Side chains at the interface of a minibinder and a single-stranded DNA-binding protein

The target was single-stranded DNA-binding protein from Mycobacteriaceae, possibly just one domain of it.

Target sequence: MFETPITVVGNIVTNPFRQRVGDQEVIRFRMASNSRRRTPDGGWEPGNSLFVSVSCWGKLVTGVGASLGKGDAVIVVGQVYTSEYDDREGVRRSSVEVRATAVGPDLNRCVARIETLRQTGAPGAADAPEAAETDADADTDVPSDELGDTADPEALPLSA

Starting minibinder: NRRAEAERLFDDQYGGLTPDQIQAFAHEDVKDDGSDDAEEFLDALADGDMDRALYYMARVFLQ

Here is the predicted structure of the unmutated complex.
């Protein structure tokens, strides 16, 4: 069984979206990795591009869904494969798919604040606040009711 | 208004992509759906019929 590891550094180019598959959830997004190359006169021009579809399963769904969006600079580690299908005219088409094992902000290109996932124990030696007290969750600005009402997300300027 | 919601969703999922990229990614996005609505969505994209594509996108993704 030959799986191909890949690390892709680039930008998210579509908003991550959540999708149910059987009993599980996945988040998918598209990202681009664009290189540059030096011209003979010492300038720069666009180099090669890589466009991939990234699928995120398991605990990545929570982290990516809460943390990342279109435009973000990211590093994706995972396994790459070609997804193929025949189009309506019988022409074989393909896309590059990455099944992610890790996704993170590219801190050379952005600033991020890290929030540790509470549902799995940290390496547990240093944790003074007990996990049974959930006041931190209630107080950490993740009230489920307020997410729909923060009002900044969908001012619908161009409906119709 | 479902049309406006579908337009927003389409722009979120596929905005800025070429038609060939959209077709390939949409195929991957709905490959496990199995519904007739998903097939109609893909057919509408292949036809370049955005009115139909948005109609079926709403049926597939806005449940």
């Amino acid at each position: 069984m030959f799986e191909t590891p890949i690390t892709v550094v680039g930008n998210i180019v579509t908003n991550p979206f959540r999708q149910r598959v059987g009993d599980q959830e996945v988040i998918r997004f598209r990202m681009a990795s664009n290189s540059r190359r030096r011209t003979p006169d010492g300038g720069w021009e666009p180099g090669n591009s890589l466009f991939v579809s990234v699928s995120c399963w398991g605990k990545l769904v929570t982290g990516v869904g809460a943390s990342l969006g279109k435009g973000d600079a990211v590093i994706v580690v995972g396994q790459v494969y070609t997804s193929e299908y025949d189009d309506r005219e019988g022409v074989r088409r393909s896309s590059v798919e990455v099944r992610a094992t890790a996704v993170g902000p590219d801190l050379n290109r952005c600033v991020a604040r890290i929030e540790t996932l509470r549902q799995t124990g940290a390496p547990g030696a240093a944790d003074a606040p007990e996990a049974a007290e959930t006041d931190a969750d209630a107080d950490t600005d993740v009230p489920s009711d307020e997410l729909g009402d923060t009002a900044d997300p969908e001012a619908l300027p161009l409906s119709a | 208004n479902r049309r406006a919601e579908a337009e927003r969703l389409f722009d979120d999922q596929y905005g800025g992509l070429t038609p060939d990229q959209i077709q390939a990614f949409a195929h991957e996005d709905v490959k496990d759906d199995g519904s007739d609505d998903a097939e109609e969505f893909l057919d509408a994209l292949a036809d370049g019929d955005m009115d139909r594509a948005l109609y079926y996108m709403a049926r597939v993704f806005l449940q």

All structures and binding effects described here came from computational prediction, and none was measured.

The first mutant made two swaps in the binder, A4L and F25I. A4 had no steady target contact, while F25, in helix 2, lay against the target's R30, V52, S53 and S95. The pair was predicted to be harmful, so the starting design remained the baseline. The mutant had no reliable placement on the target, perhaps because isoleucine could not cover the strand surface as a ring did.

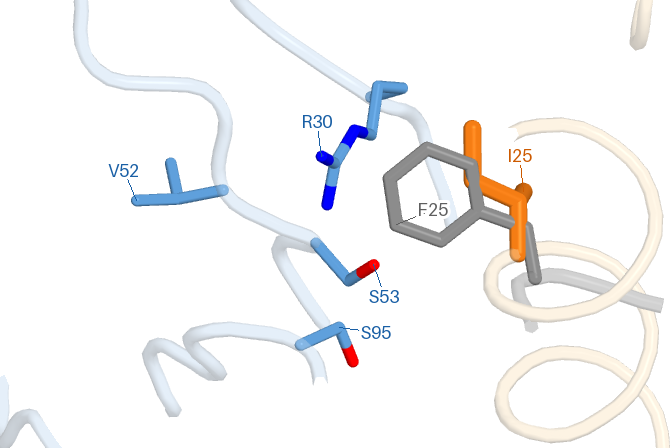
F25I beside target R30, V52, S53 and S95, with the old side chain gray, the new one orange and target residues blue. Dashes in these pictures mark polar contacts in a single prediction; the description keeps to bonds found in a majority of the models.

Q23M and D43A changed residues that only grazed the target, at Y85 and R88 respectively. Together they were predicted to be harmful. The binding position became uncertain, possibly because a negative charge near that arginine was gone.

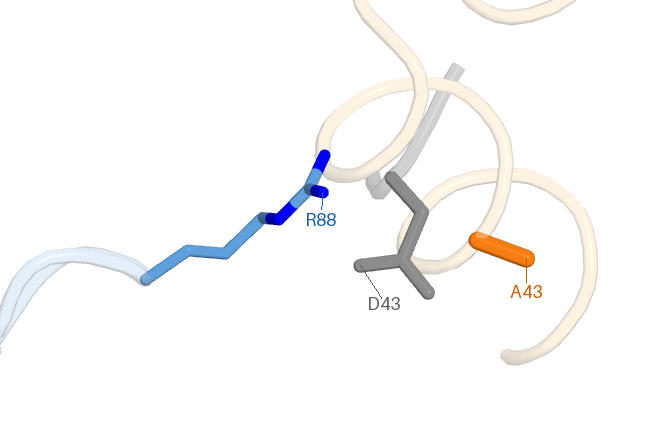
D43A near target R88, overlaid on the baseline pose.

Next came R8Y, L17N and A46G. R8 made no lasting contact, L17 rested on the target's T14, and A46 on its R88. This mutant was predicted to be harmful and did not dock convincingly. Asparagine may have weakened a nonpolar contact, or glycine may have loosened helix 3.

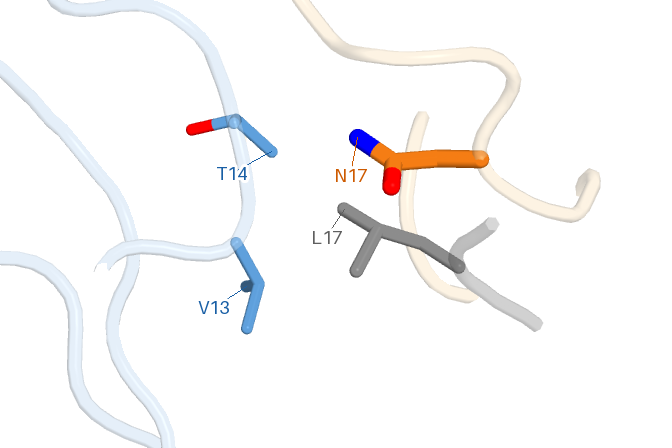
L17N near target V13 and T14, overlaid on the baseline pose.

D12Y replaced a helix 1 aspartate that lay against the target's N15 and hydrogen-bonded to it, including backbone to backbone. The swap was predicted to be harmful, leaving no dependable pose. A bulky ring probably fitted poorly where the chains approached so closely.

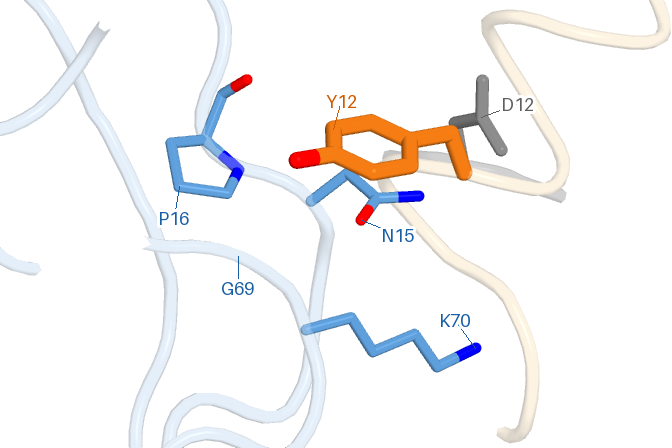
D12Y near target N15, P16, G69 and K70, overlaid on the baseline pose.

E28A was paired with F41Y. E28 hydrogen-bonded to the target's S83 but sat near its similarly charged E97, while F41 had no steady contact. The prediction was harmful, with no clear binding position. Any relief from repulsion may have been outweighed by lost contact, or tyrosine may have disturbed the binder's fold.

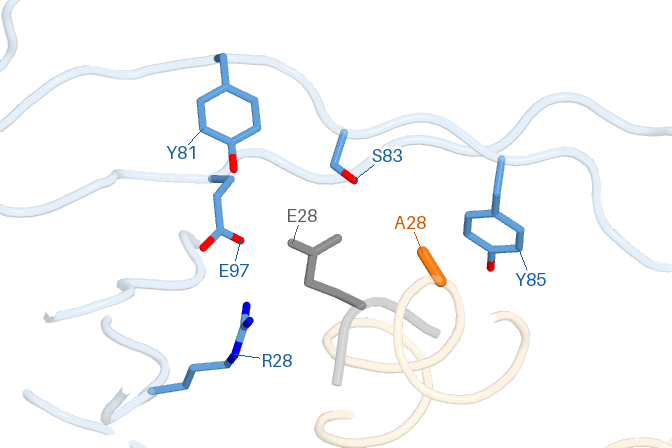
E28A near target R28, S83 and E97, overlaid on the baseline pose.

D11Y and A24W enlarged residues at the fringe: D11 brushed the target's K70, and A24 its Y85 and S95. The combination was predicted to be harmful. No trustworthy complex emerged, and one of the rings may have lacked room.

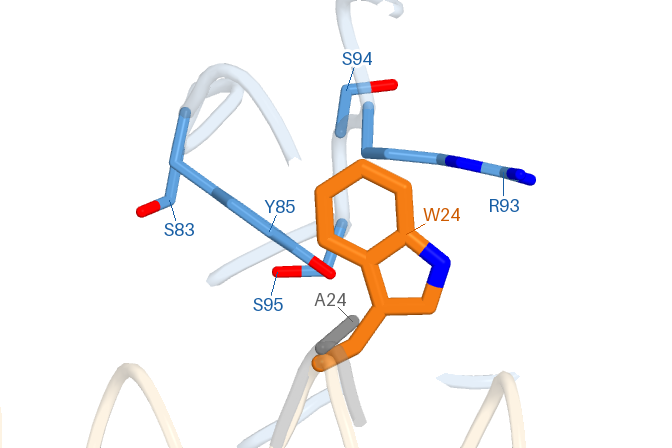
A24W near target Y85, R93, S94 and S95, overlaid on the baseline pose.

Q13M, A24L and F25Y were tried together. Q13 leaned on the target's F17, A24 skimmed its Y85 and S95, and F25 covered its R30, V52, S53 and S95. This set was predicted to be helpful and became the baseline. M13 kept the contact with F17, L24 reached the target's R93, S94 and S95, and Y25 lay on R30 and S53. The binder's E28 traded its hydrogen bond to S83 for one to S53 and a salt bridge with R30, while its K31 paired with the target's E97. Methionine plausibly suited the aromatic F17, but no single swap could be credited.

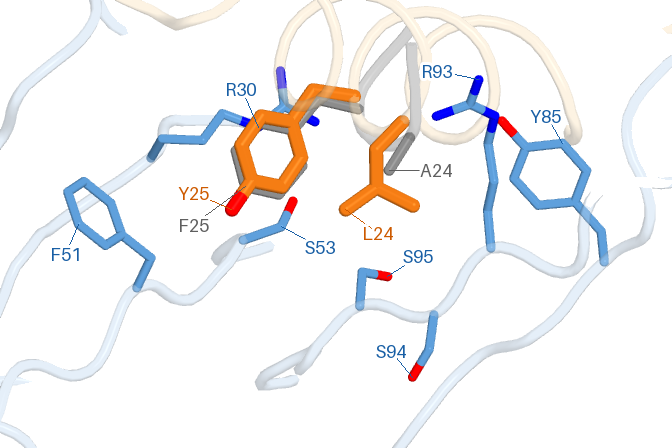
F25Y and A24L beside target R30, S53, R93, S94 and S95.

G15V and E28F followed. G15, in a loop, lightly touched the target's V13 and K70, while E28 bonded to its R30 and S53 and pressed against E97. These swaps were predicted to be very harmful, and the pose became unreliable. Valine may have strained the loop, or phenylalanine may have crowded the interface.

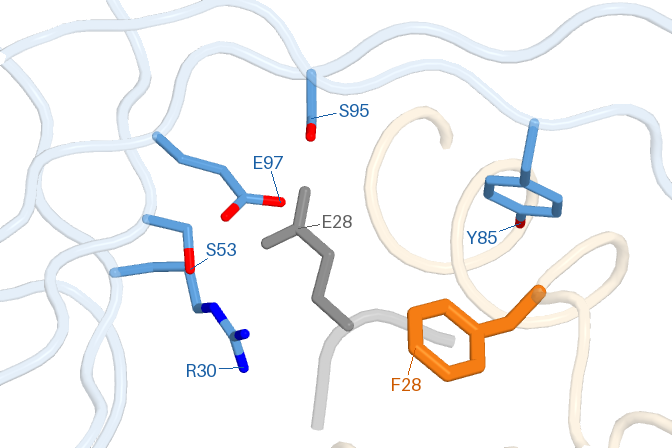
E28F near target R30, S53 and E97, overlaid on the baseline pose.

Another mutant combined L17M, D47E and F61W. L17 touched the target's T14, D47 formed a salt bridge with its R88, and F61 met its F17. Although each swap kept the general chemistry, the set was predicted to be strongly harmful. With no credible docking, the cause was unclear, but side-chain length and shape may have mattered.

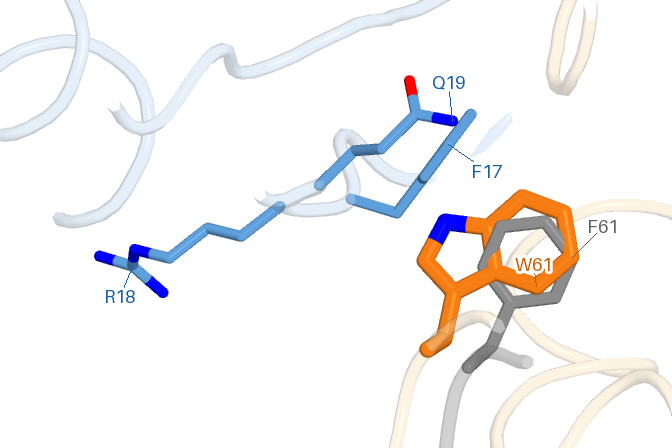
F61W beside target F17, R18 and Q19.

E28I, on its own, replaced the glutamate that bonded to the target's R30 and S53 while pressing against E97. It was predicted to be helpful and joined the baseline. I28 still packed against E97, and the binder's L24 now lay on the target's Y85. Removing repulsion while keeping moderate bulk was probably worth more than the lost polar bonds. The mutants carrying alanine or phenylalanine here suggested that neutrality was not enough, though both had other swaps.

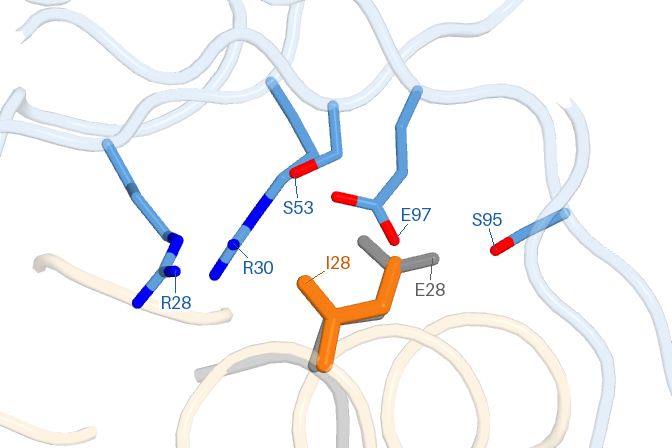
E28I beside target R28, R30, S53 and E97.

M13S shortened the side chain resting on the target's F17. By itself, this was predicted to be very harmful, and the binder lacked a settled position. Serine was probably too short for a ring that both glutamine and methionine had reached.

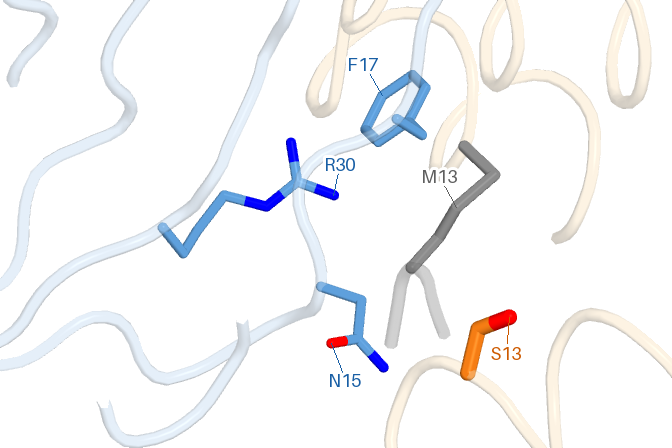
M13S near target N15, F17 and R30, overlaid on the baseline pose.

M13Q and Y25F restored starting residues, alongside I28A. M13 had contacted the target's F17, Y25 its R30 and S53, and I28 its E97. The prediction was strongly harmful, with no reliable pose. Reduced packing across the strands was a plausible cause, though the three effects could not be separated.

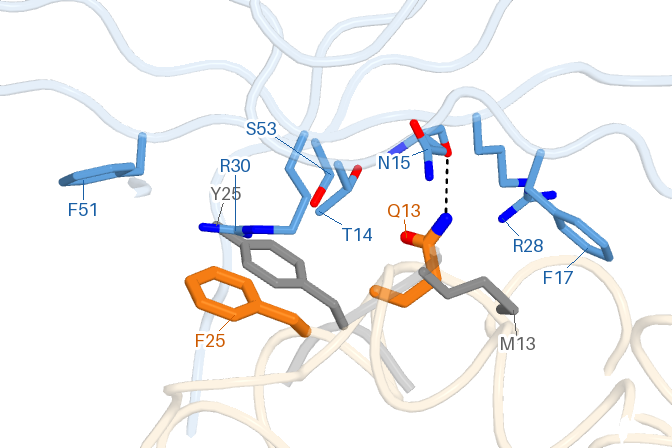
Y25F and M13Q beside target N15, F17, R30 and S53.

D12E, L24P and I28A altered the residues that met the target's N15, Y85 and E97, respectively. They were predicted to be very harmful, and docking became uncertain. Proline, which lacks a backbone hydrogen-bond donor, may have disrupted helix 2, although either other swap could have contributed.

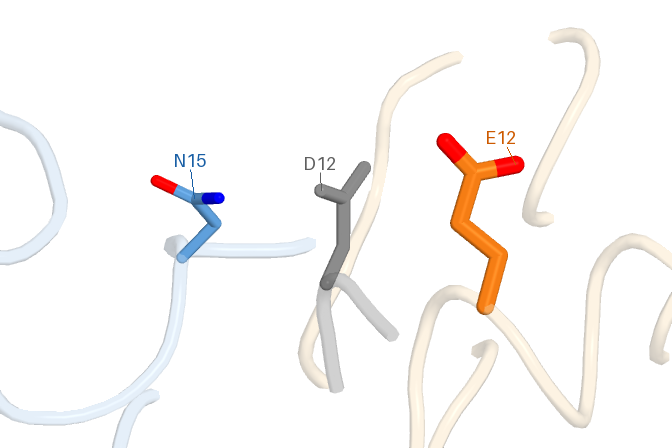
D12E near target N15, overlaid on the baseline pose.

D29Y, K31Y and A46D came next. D29 touched the target's F17, made a backbone hydrogen bond with Q19 and formed a salt bridge with R30. K31 paired with the target's E97, and A46 lay against its R88. A strongly harmful effect was predicted, without a convincing complex. Tyrosines could replace neither charge pairing, which may explain the loss.

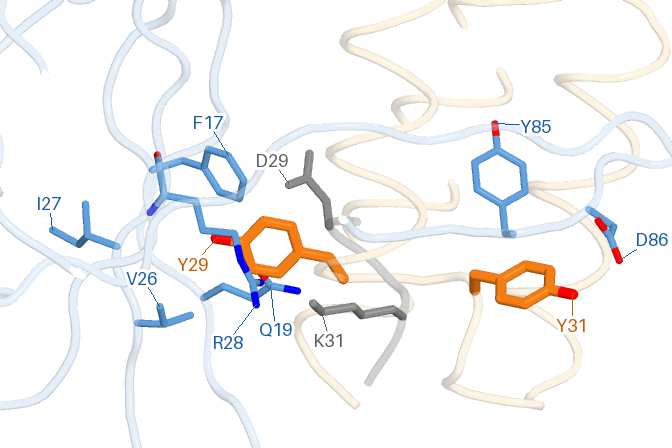
D29Y and K31Y near target F17, Q19, R28 and Y85, overlaid on the baseline pose.

D43Q changed a helix 3 aspartate that, in this baseline, formed a salt bridge with the target's R88. This lone swap was predicted to be very harmful and left the pose unresolved. Neutral glutamine could not supply the charge, a likely reason that also fitted the earlier mutant containing D43A.

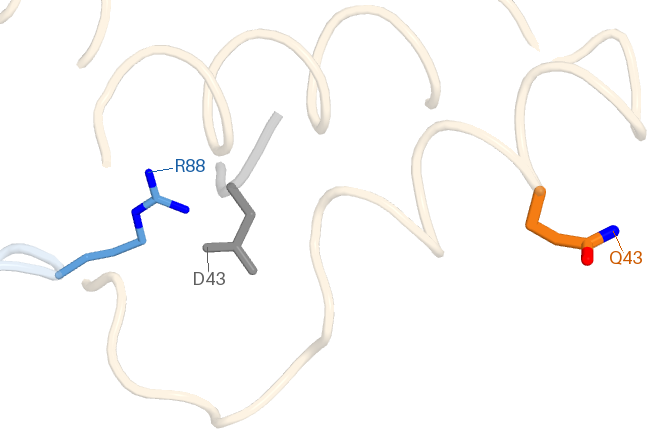
D43Q near target R88, overlaid on the baseline pose.

D12E returned with L24K and K31R. D12 hydrogen-bonded to the target's N15, L24 rested on its Y85, and K31 paired with its E97. The mutant was predicted to be strongly harmful and had no dependable placement. Glutamate may have been too long for the N15 site, or lysine poorly suited near the target's R93.

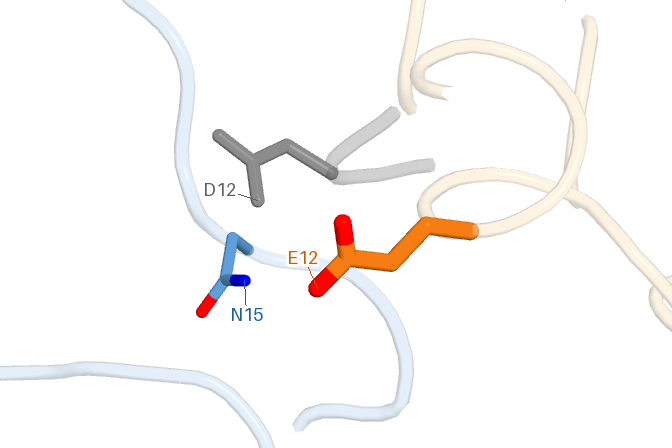
D12E beside target N15, overlaid on the baseline pose.

Q23M was then combined with L24A. Q23 grazed the target's Y85, while L24 packed against it. The pair was predicted to be helpful and became the baseline. M23 and A24 touched the target only lightly, but the binder's I28 gained contacts with the target's R28 and S83. A smaller residue at 24 may have let helix 2 settle differently, though neither swap was tested alone. The result also pointed to D43A as the likelier problem in the earlier Q23M mutant.

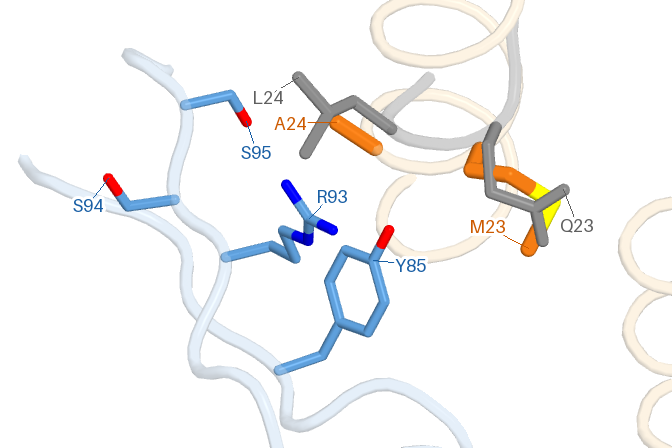
L24A and Q23M beside target Y85, R93, S94 and S95.

This mutant was the best overall, with a confidently modelled interface and a far better prediction than the start. It retained Q13M, Q23M, F25Y and E28I.

Final minibinder: NRRAEAERLFDDMYGGLTPDQIMAYAHIDVKDDGSDDAEEFLDALADGDMDRALYYMARVFLQ

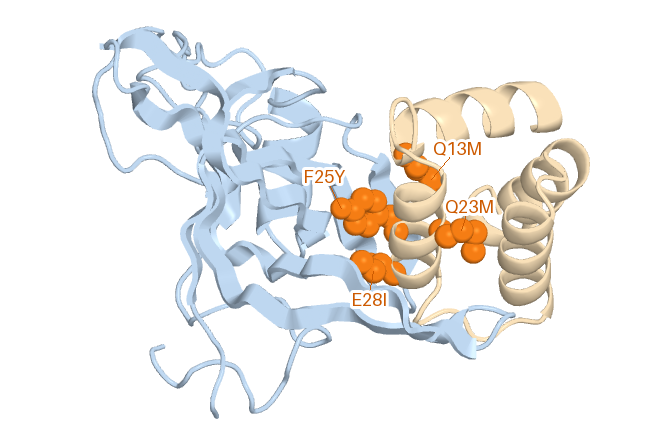
The whole final complex, with the target pale blue, the binder pale orange and side chains that differ from the start as orange spheres.

The predictions favored a binder that covered the target's strands with well-sized, uncharged side chains: methionine at 13 against F17, an aromatic residue at 25 over R30, V52 and S53, and isoleucine at 28 among R28, S83 and E97. Polar partners surrounded this patch, with the binder's D12 at the target's N15, D29 at Q19 and R30, K31 at E97, and D47 at R88, with D43 nearby. The binder's L17 and H27 added packing on the target's T14 and Y85, and alanine sufficed at 24.

Single swaps gave the clearest predicted warnings: avoid a bulky ring at 12, a short polar side chain at 13, an acid at 28 facing the target's E97, and loss of the acid at 43. Preferences at the other positions were more tentative, because they rested on modelled contacts or on swaps made together.